Student: The target is the Escherichia coli phospholipase D-like domain-containing protein DpdK: MFGQQSLSVQFSGLILYPELIWLISPWMSDFDVIDNRGGQWSFLDPSWGARMISFQELLATAVNNGCPLRIVTRKDTHSVVFIERLLMRLSPDHDMQYLYHENLHAKGLL

The starting binder is a 75-residue minibinder: REEEILKALEELIDDIKKVKEESKKKKNEETEKKFEMLVFAFAVIFAMISRYVGGEFLESIRKKLEIVLEIYLDD

Here is the predicted structure of the unmutated complex.
């Protein structure tokens, strides 16, 4: 399946020469993922502050710092809202693309 | 500097392991989503760092990514 093949290729590219982030998930929701209350992650983005950092904020930092991002997800309410909010965080010349796929059941990154 | 980054990555790996064990015990949707999002967060951080580093440091963070991938793919 394309989803399984995409996951294998993404991880291979991550280990050797990651140039592109692929996010393949049947749903998208925002979670706090980085505990920056001690400041140990501020090297990624000095503007974060001493607080929990969400997945959207992490993705926005990556894209705004030049990491191309590709998202494949289902077109449901949560995923549409997630993508709309993520787009609001991105610079005008961001390199982020997304695609909705109705029968997506696979998950993967990069 | 590099030591601080490696320490931060190890802390995230520890969190990933904890949430995976929690997911196995609770088997609820929120815990499973949290586990996956932490794995995805690690991969994004790796992609960001790996663009600007090389040599032994890159190999060190690449080995940490391999650990995360093993955790992610483990039944």

Where do they meet?

Tutor: The binder's second helix lies across a largely hydrophobic target surface that includes Ile21, Leu23, Val33, Phe55 and Leu58. Its first helix meets target Trp41 and Phe43, and its third meets target Phe11, Leu14 and Ile15. Nothing here is measured in a lab; structures and outcomes are all computed predictions.

Student: Each trial edits the baseline, the best binder so far. Would changing leucine 65 to phenylalanine improve it? The leucine rests on target Leu14.

Tutor: Probably not; it looks unchanged. The ring reaches target Phe11, Leu14 and Ile15, but broader contact brings no clear benefit, so the baseline stays.

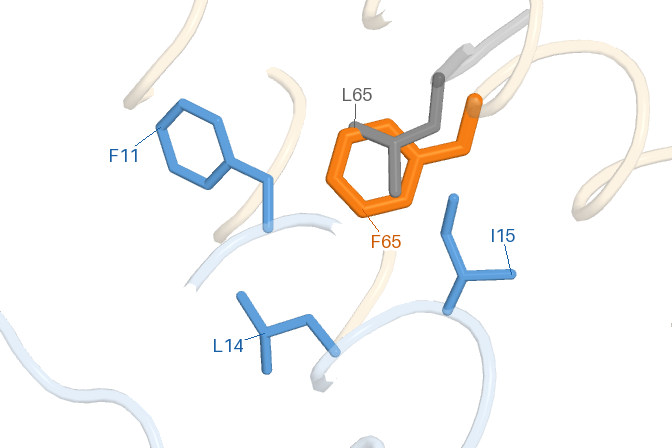
Leucine 65 to phenylalanine beside target Phe11, Leu14 and Ile15, with old side chains gray, new ones orange and target residues blue. These views use one predicted model apiece and draw its polar contacts as dashes; the text follows the consensus of the predictions, so the two can differ.

Student: Take isoleucine 45 to tryptophan, serine 50 to valine and tyrosine 52 to asparagine. Ile45 nestles among target Ile34, Trp41, Leu44 and Leu58, Ser50 grazes Pro18, and Tyr52 hydrogen-bonds to Asn65's backbone. Does this outperform the baseline?

Tutor: No, it is predicted to underperform badly, with no reliable binding arrangement. Tryptophan may overfill that pocket, though the edits cannot be separated.

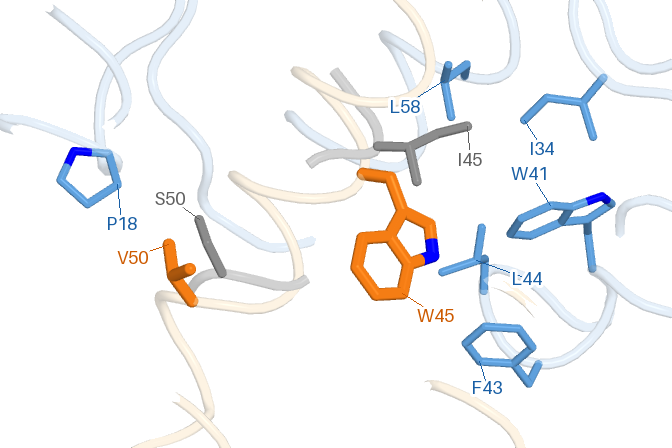
Isoleucine 45 to tryptophan and serine 50 to valine near target Pro18, Ile34, Trp41 and Leu58.

Student: What do glutamate 11 to aspartate, leucine 12 to proline and arginine 62 to glutamate do to the complex? Glu11 hydrogen-bonds to target Gln40, Leu12 touches Trp41, and Arg62 bonds to Ile15's backbone.

Tutor: They are predicted to weaken it. Both hydrogen bonds disappear, and proline, though still against target Trp41, may distort the helix.

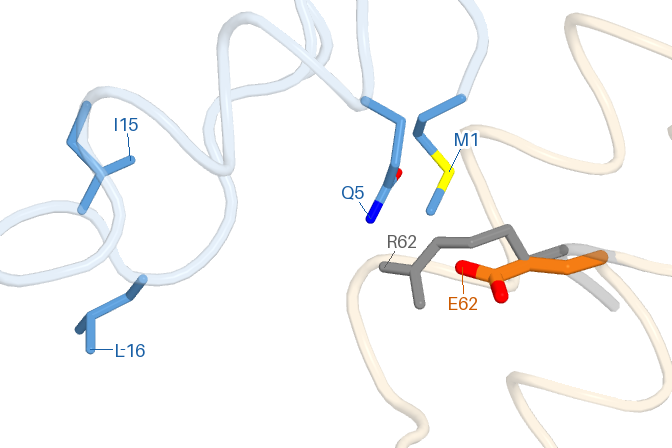
Arginine 62 to glutamate near target Gln5, Ile15 and Leu16.

Student: Is arginine 51 to tyrosine better, worse or a tie? The arginine hydrogen-bonds to target Gly66's backbone and leans on Cys67.

Tutor: Worse, in the prediction. Tyrosine finds no stable partner. Arginine's long, flexible hydrogen-bond donor probably suits this loop's backbone.

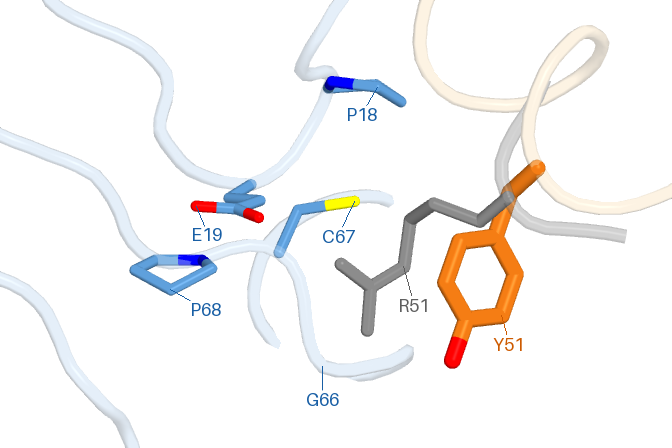
Arginine 51 to tyrosine near target Gly66, Cys67 and Pro68.

Student: Do phenylalanine 40 to valine, serine 50 to alanine and tyrosine 72 to phenylalanine gain or lose affinity? Phe40 touches target Leu23 and Phe55, Ser50 grazes Pro18, and Tyr72 meets Phe11.

Tutor: They lose predicted affinity. Ala50 settles on target Pro18 and Phe72 adds Leu7, but Val40 no longer reaches Leu23, perhaps leaving a gap.

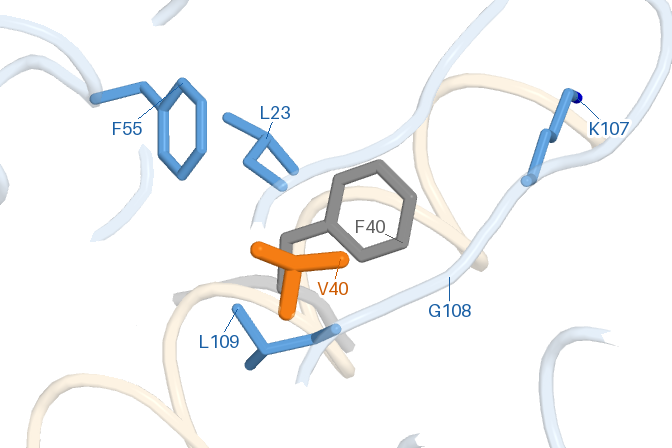
Phenylalanine 40 to valine beside target Leu23 and Phe55.

Student: Would leucine 65 to lysine help, replacing the side chain on target Leu14?

Tutor: Probably not; it looks worse. Lysine turns to target Leu16, and binder Leu69 loses target Phe11. A charge likely suits this greasy patch poorly.

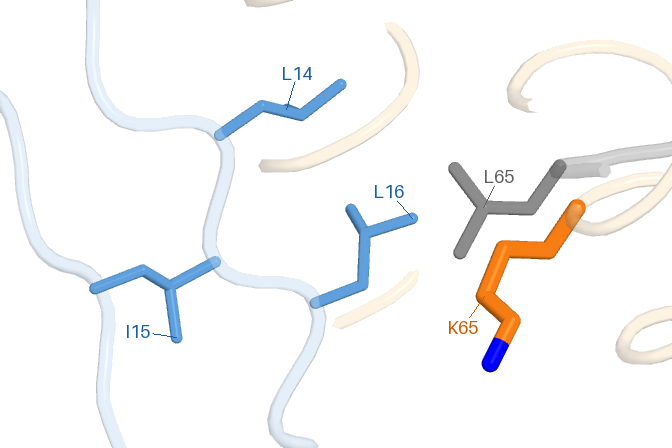
Leucine 65 to lysine beside target Leu14, Ile15 and Leu16.

Student: Methionine 37 contacts target Phe31 and Phe55. Does methionine 37 to threonine beat the baseline?

Tutor: Yes, it is predicted to, and becomes the new baseline. Threonine keeps both partners. Binder Glu30 and Lys34 now reach target Phe31, and binder Glu36 reaches target Trp27, although binder Tyr52 loses its hydrogen bond. The shorter side chain may let the helix sit closer.

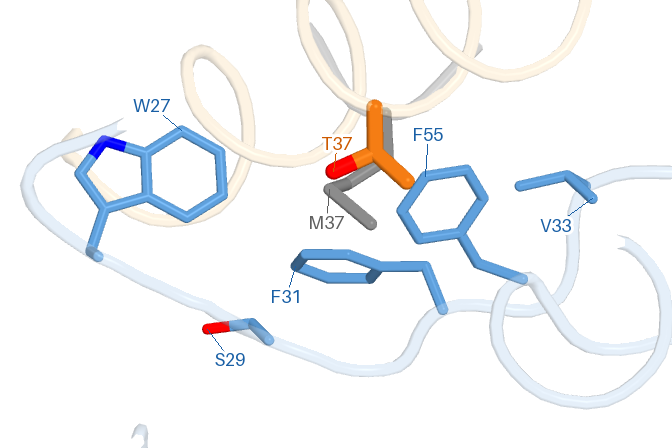
Methionine 37 to threonine among target Trp27, Phe31 and Phe55.

Student: What do phenylalanine 40 to methionine, leucine 65 to phenylalanine and tyrosine 72 to alanine do? In this baseline, Phe40 touches target Leu23 and Phe55, Leu65 touches Phe11 and Ile15, and Tyr72 touches Leu7.

Tutor: They strengthen the modelled complex, and all three carry forward. Met40 adds target Phe11 and Ser25, Phe65 adds Leu14, and Ala72 makes little contact. Binder Glu36 gains a hydrogen bond to target Trp27. Flexible methionine may fit better while alanine frees space, but no edit earns individual credit; Phe65 alone tied earlier.

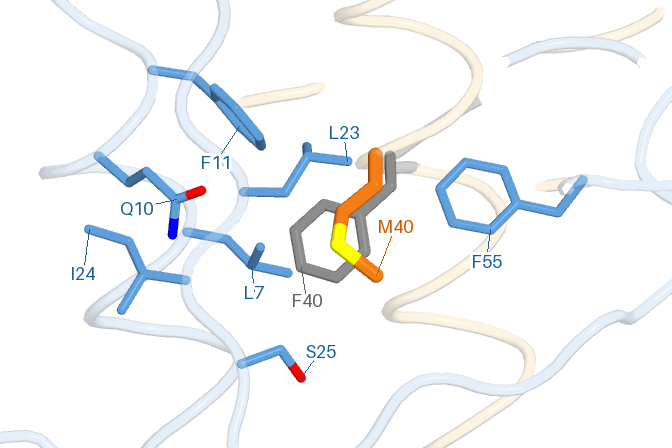
Phenylalanine 40 to methionine among target Phe11, Leu23, Ser25 and Phe55.

Student: How would you rate isoleucine 5 to leucine, glutamate 30 to aspartate and lysine 33 to arginine? Ile5 touches target Phe43, Glu30 touches Phe31, and Lys33 touches Trp27 and Phe31.

Tutor: Worse, by prediction. Leu5 and Arg33 keep their partners, but Asp30 only skims target Phe31, and hydrogen bonds to target Gln40 and Trp27 vanish. Even conservative edits may unsettle the fit.

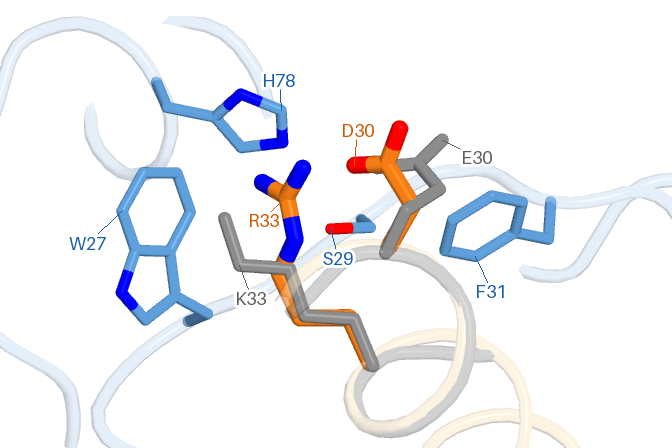
Lysine 33 to arginine and glutamate 30 to aspartate near target Trp27 and Phe31.

Student: Is affinity gained or lost with threonine 37 to serine, phenylalanine 65 to histidine and leucine 73 to asparagine? Thr37 touches target Phe31 and Phe55, Phe65 covers Phe11, Leu14 and Ile15, and Leu73 meets Ser8.

Tutor: Predicted affinity falls. The binder shifts, Ser37 loses target Phe55, and His65 and Asn73 make little contact. Each edit removes nonpolar surface, a plausible shared cause.

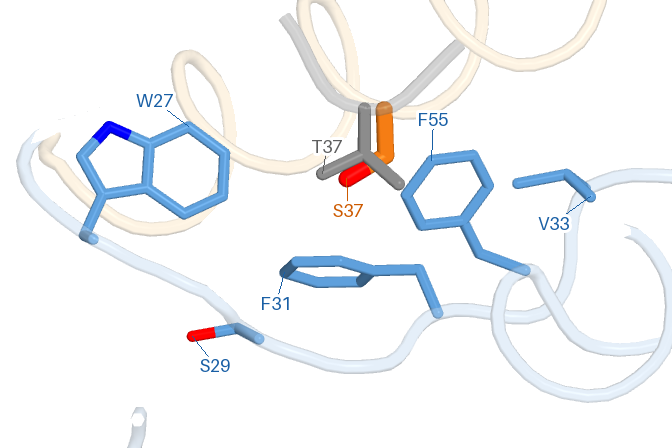
Threonine 37 to serine near target Phe31 and Phe55.

Student: Leucine 12 lies against target Trp41. Would leucine 12 to glutamine be an improvement?

Tutor: Probably not; it looks level. Glutamine keeps target Trp41 and hydrogen-bonds to Val33's backbone, perhaps offsetting its greater polarity. Leucine stays.

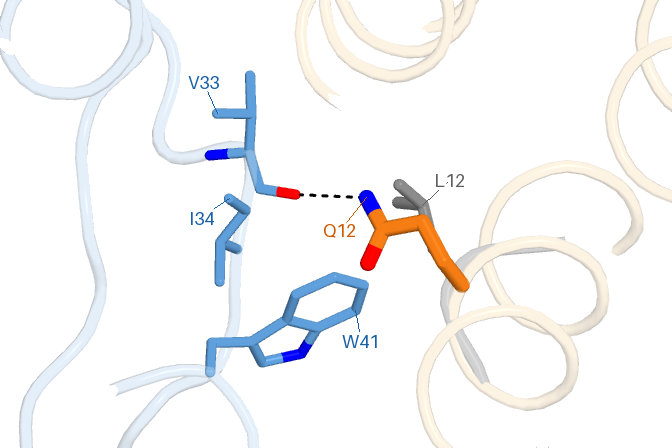
Leucine 12 to glutamine beside target Val33 and Trp41.

Student: Do glutamate 11 to lysine, lysine 20 to threonine and phenylalanine 65 to asparagine outperform the baseline? Glu11 bonds to target Gln40, Lys20 brushes Gln4, and Phe65 covers Phe11, Leu14 and Ile15.

Tutor: No, predicted binding is far poorer. Lys11 loses the bond, and Thr20 and Asn65 hold no lasting contact. Uncovering the hydrophobic patch probably contributes.

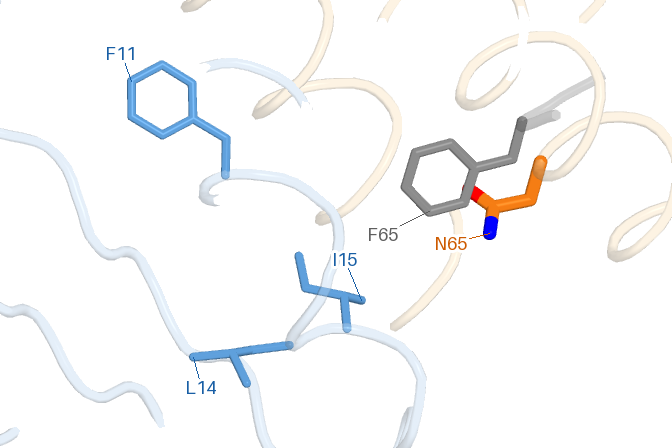
Phenylalanine 65 to asparagine near target Phe11, Leu14 and Ile15.

Student: Alanine 8 touches target Trp41. What does alanine 8 to asparagine do to the complex?

Tutor: Nothing notable is predicted, so alanine stays. Asparagine hydrogen-bonds to target Gln40's backbone while binder Glu11 loses its bond to that residue, apparently an even trade.

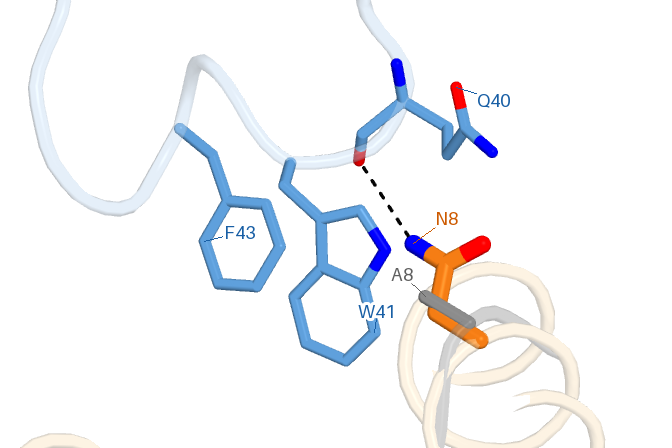
Alanine 8 to asparagine beside target Gln40 and Trp41.

Student: What is the verdict on lysine 34 to arginine, serine 50 to phenylalanine and tyrosine 52 to asparagine? Lys34 touches target Phe31, Ser50 now rests on Pro18, and Tyr52 skims Asn65.

Tutor: Worse, as modelled. Arg34 and Phe50 keep their partners, while Asn52 has none. Binder Met40 loses target Phe11, and the bond to target Trp27 goes. Bulk at position 50 might displace the helix.

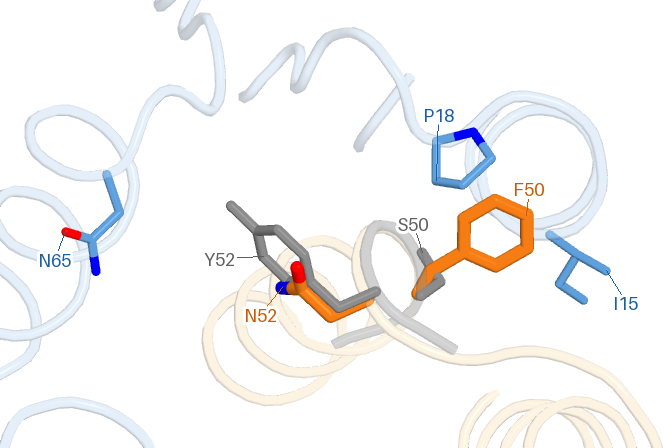
Serine 50 to phenylalanine and tyrosine 52 to asparagine near target Pro18 and Asn65.

Student: How does affinity respond to serine 50 to valine, arginine 51 to serine and phenylalanine 65 to leucine? Ser50 touches target Pro18, Arg51 holds Gly66 and Cys67, and Phe65 covers Phe11, Leu14 and Ile15.

Tutor: It is predicted to drop sharply. Val50 stays on target Pro18, but Ser51 and Leu65 both disengage. Leucine served in earlier baselines, so its effect probably depends on the other edits.

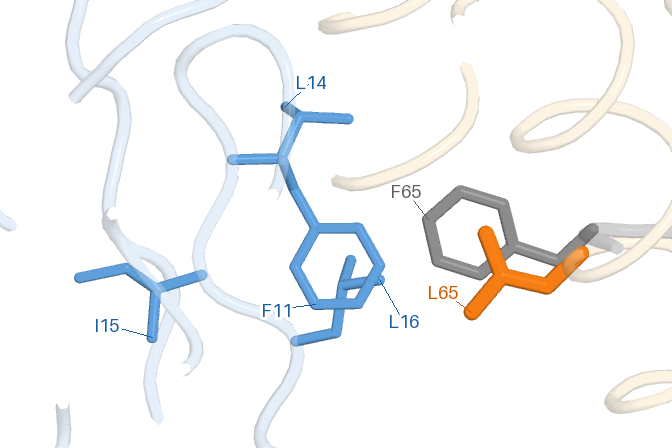
Phenylalanine 65 to leucine near target Phe11, Leu14 and Ile15.

Student: Would leucine 9 to methionine make the binder better? The leucine sits against target Trp41.

Tutor: Probably not; it looks the same, and leucine stays. Methionine only brushes target Trp41, suggesting this contact matters little.

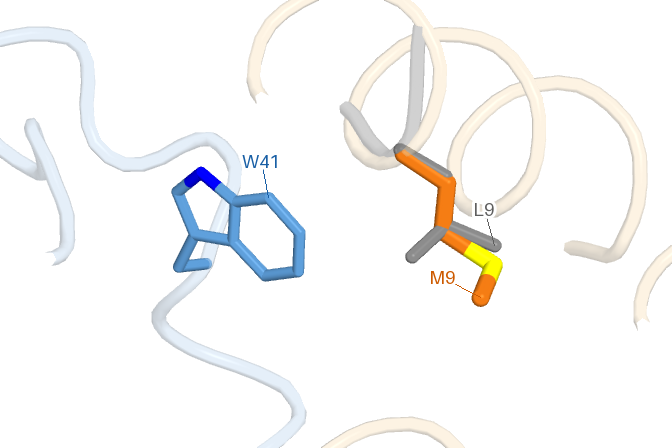
Leucine 9 to methionine beside target Trp41.

Student: Do lysine 33 to isoleucine, serine 50 to tyrosine and glutamate 66 to leucine surpass the baseline? Lys33 touches target Trp27 and Phe31, Ser50 touches Pro18, and Glu66 grazes Ile15.

Tutor: No, they are predicted to fall short. All three keep their partners, but binder Glu30 and Lys34 leave target Phe31. The contacts don't reveal which edit is responsible.

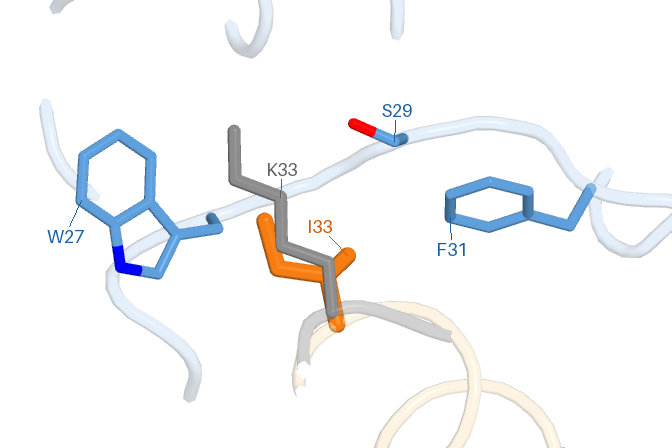
Lysine 33 to isoleucine near target Trp27 and Phe31.

Student: Which design is best overall?

Tutor: The one carrying Thr37, Met40, Phe65 and Ala72, predicted to bind far better than the start: REEEILKALEELIDDIKKVKEESKKKKNEETEKKFETLVMAFAVIFAMISRYVGGEFLESIRKKFEIVLEIALDD

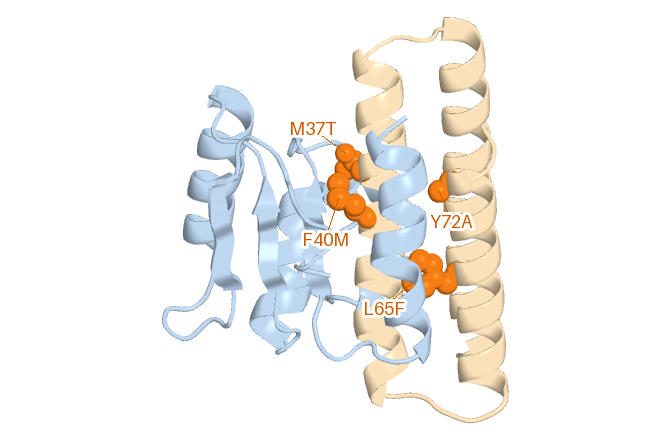
The final complex, with the target pale blue, the binder pale orange and the changed side chains as orange spheres.

Student: So what does this target want?

Tutor: The predictions favor a snug, mostly nonpolar second helix. That means compact Thr37 against target Phe31 and Phe55, and flexible Met40 reaching target Phe11 and Leu23. Binder Val44, Ile45 and Met48 fill the central surface, though none is tested alone. Position 51 favors arginine for the target's Gly66 backbone, and position 65 a hydrophobic side chain over target Phe11, Leu14 and Ile15. Binder positions 8, 9 and 12 tolerate some change.

The clearest things to avoid are tyrosine at 51 and lysine at 65. Tryptophan at 45, valine at 40, bulk at 50 and proline at 12 are also suspect, but appear only alongside other edits. Extra contacts alone do not guarantee better predicted binding.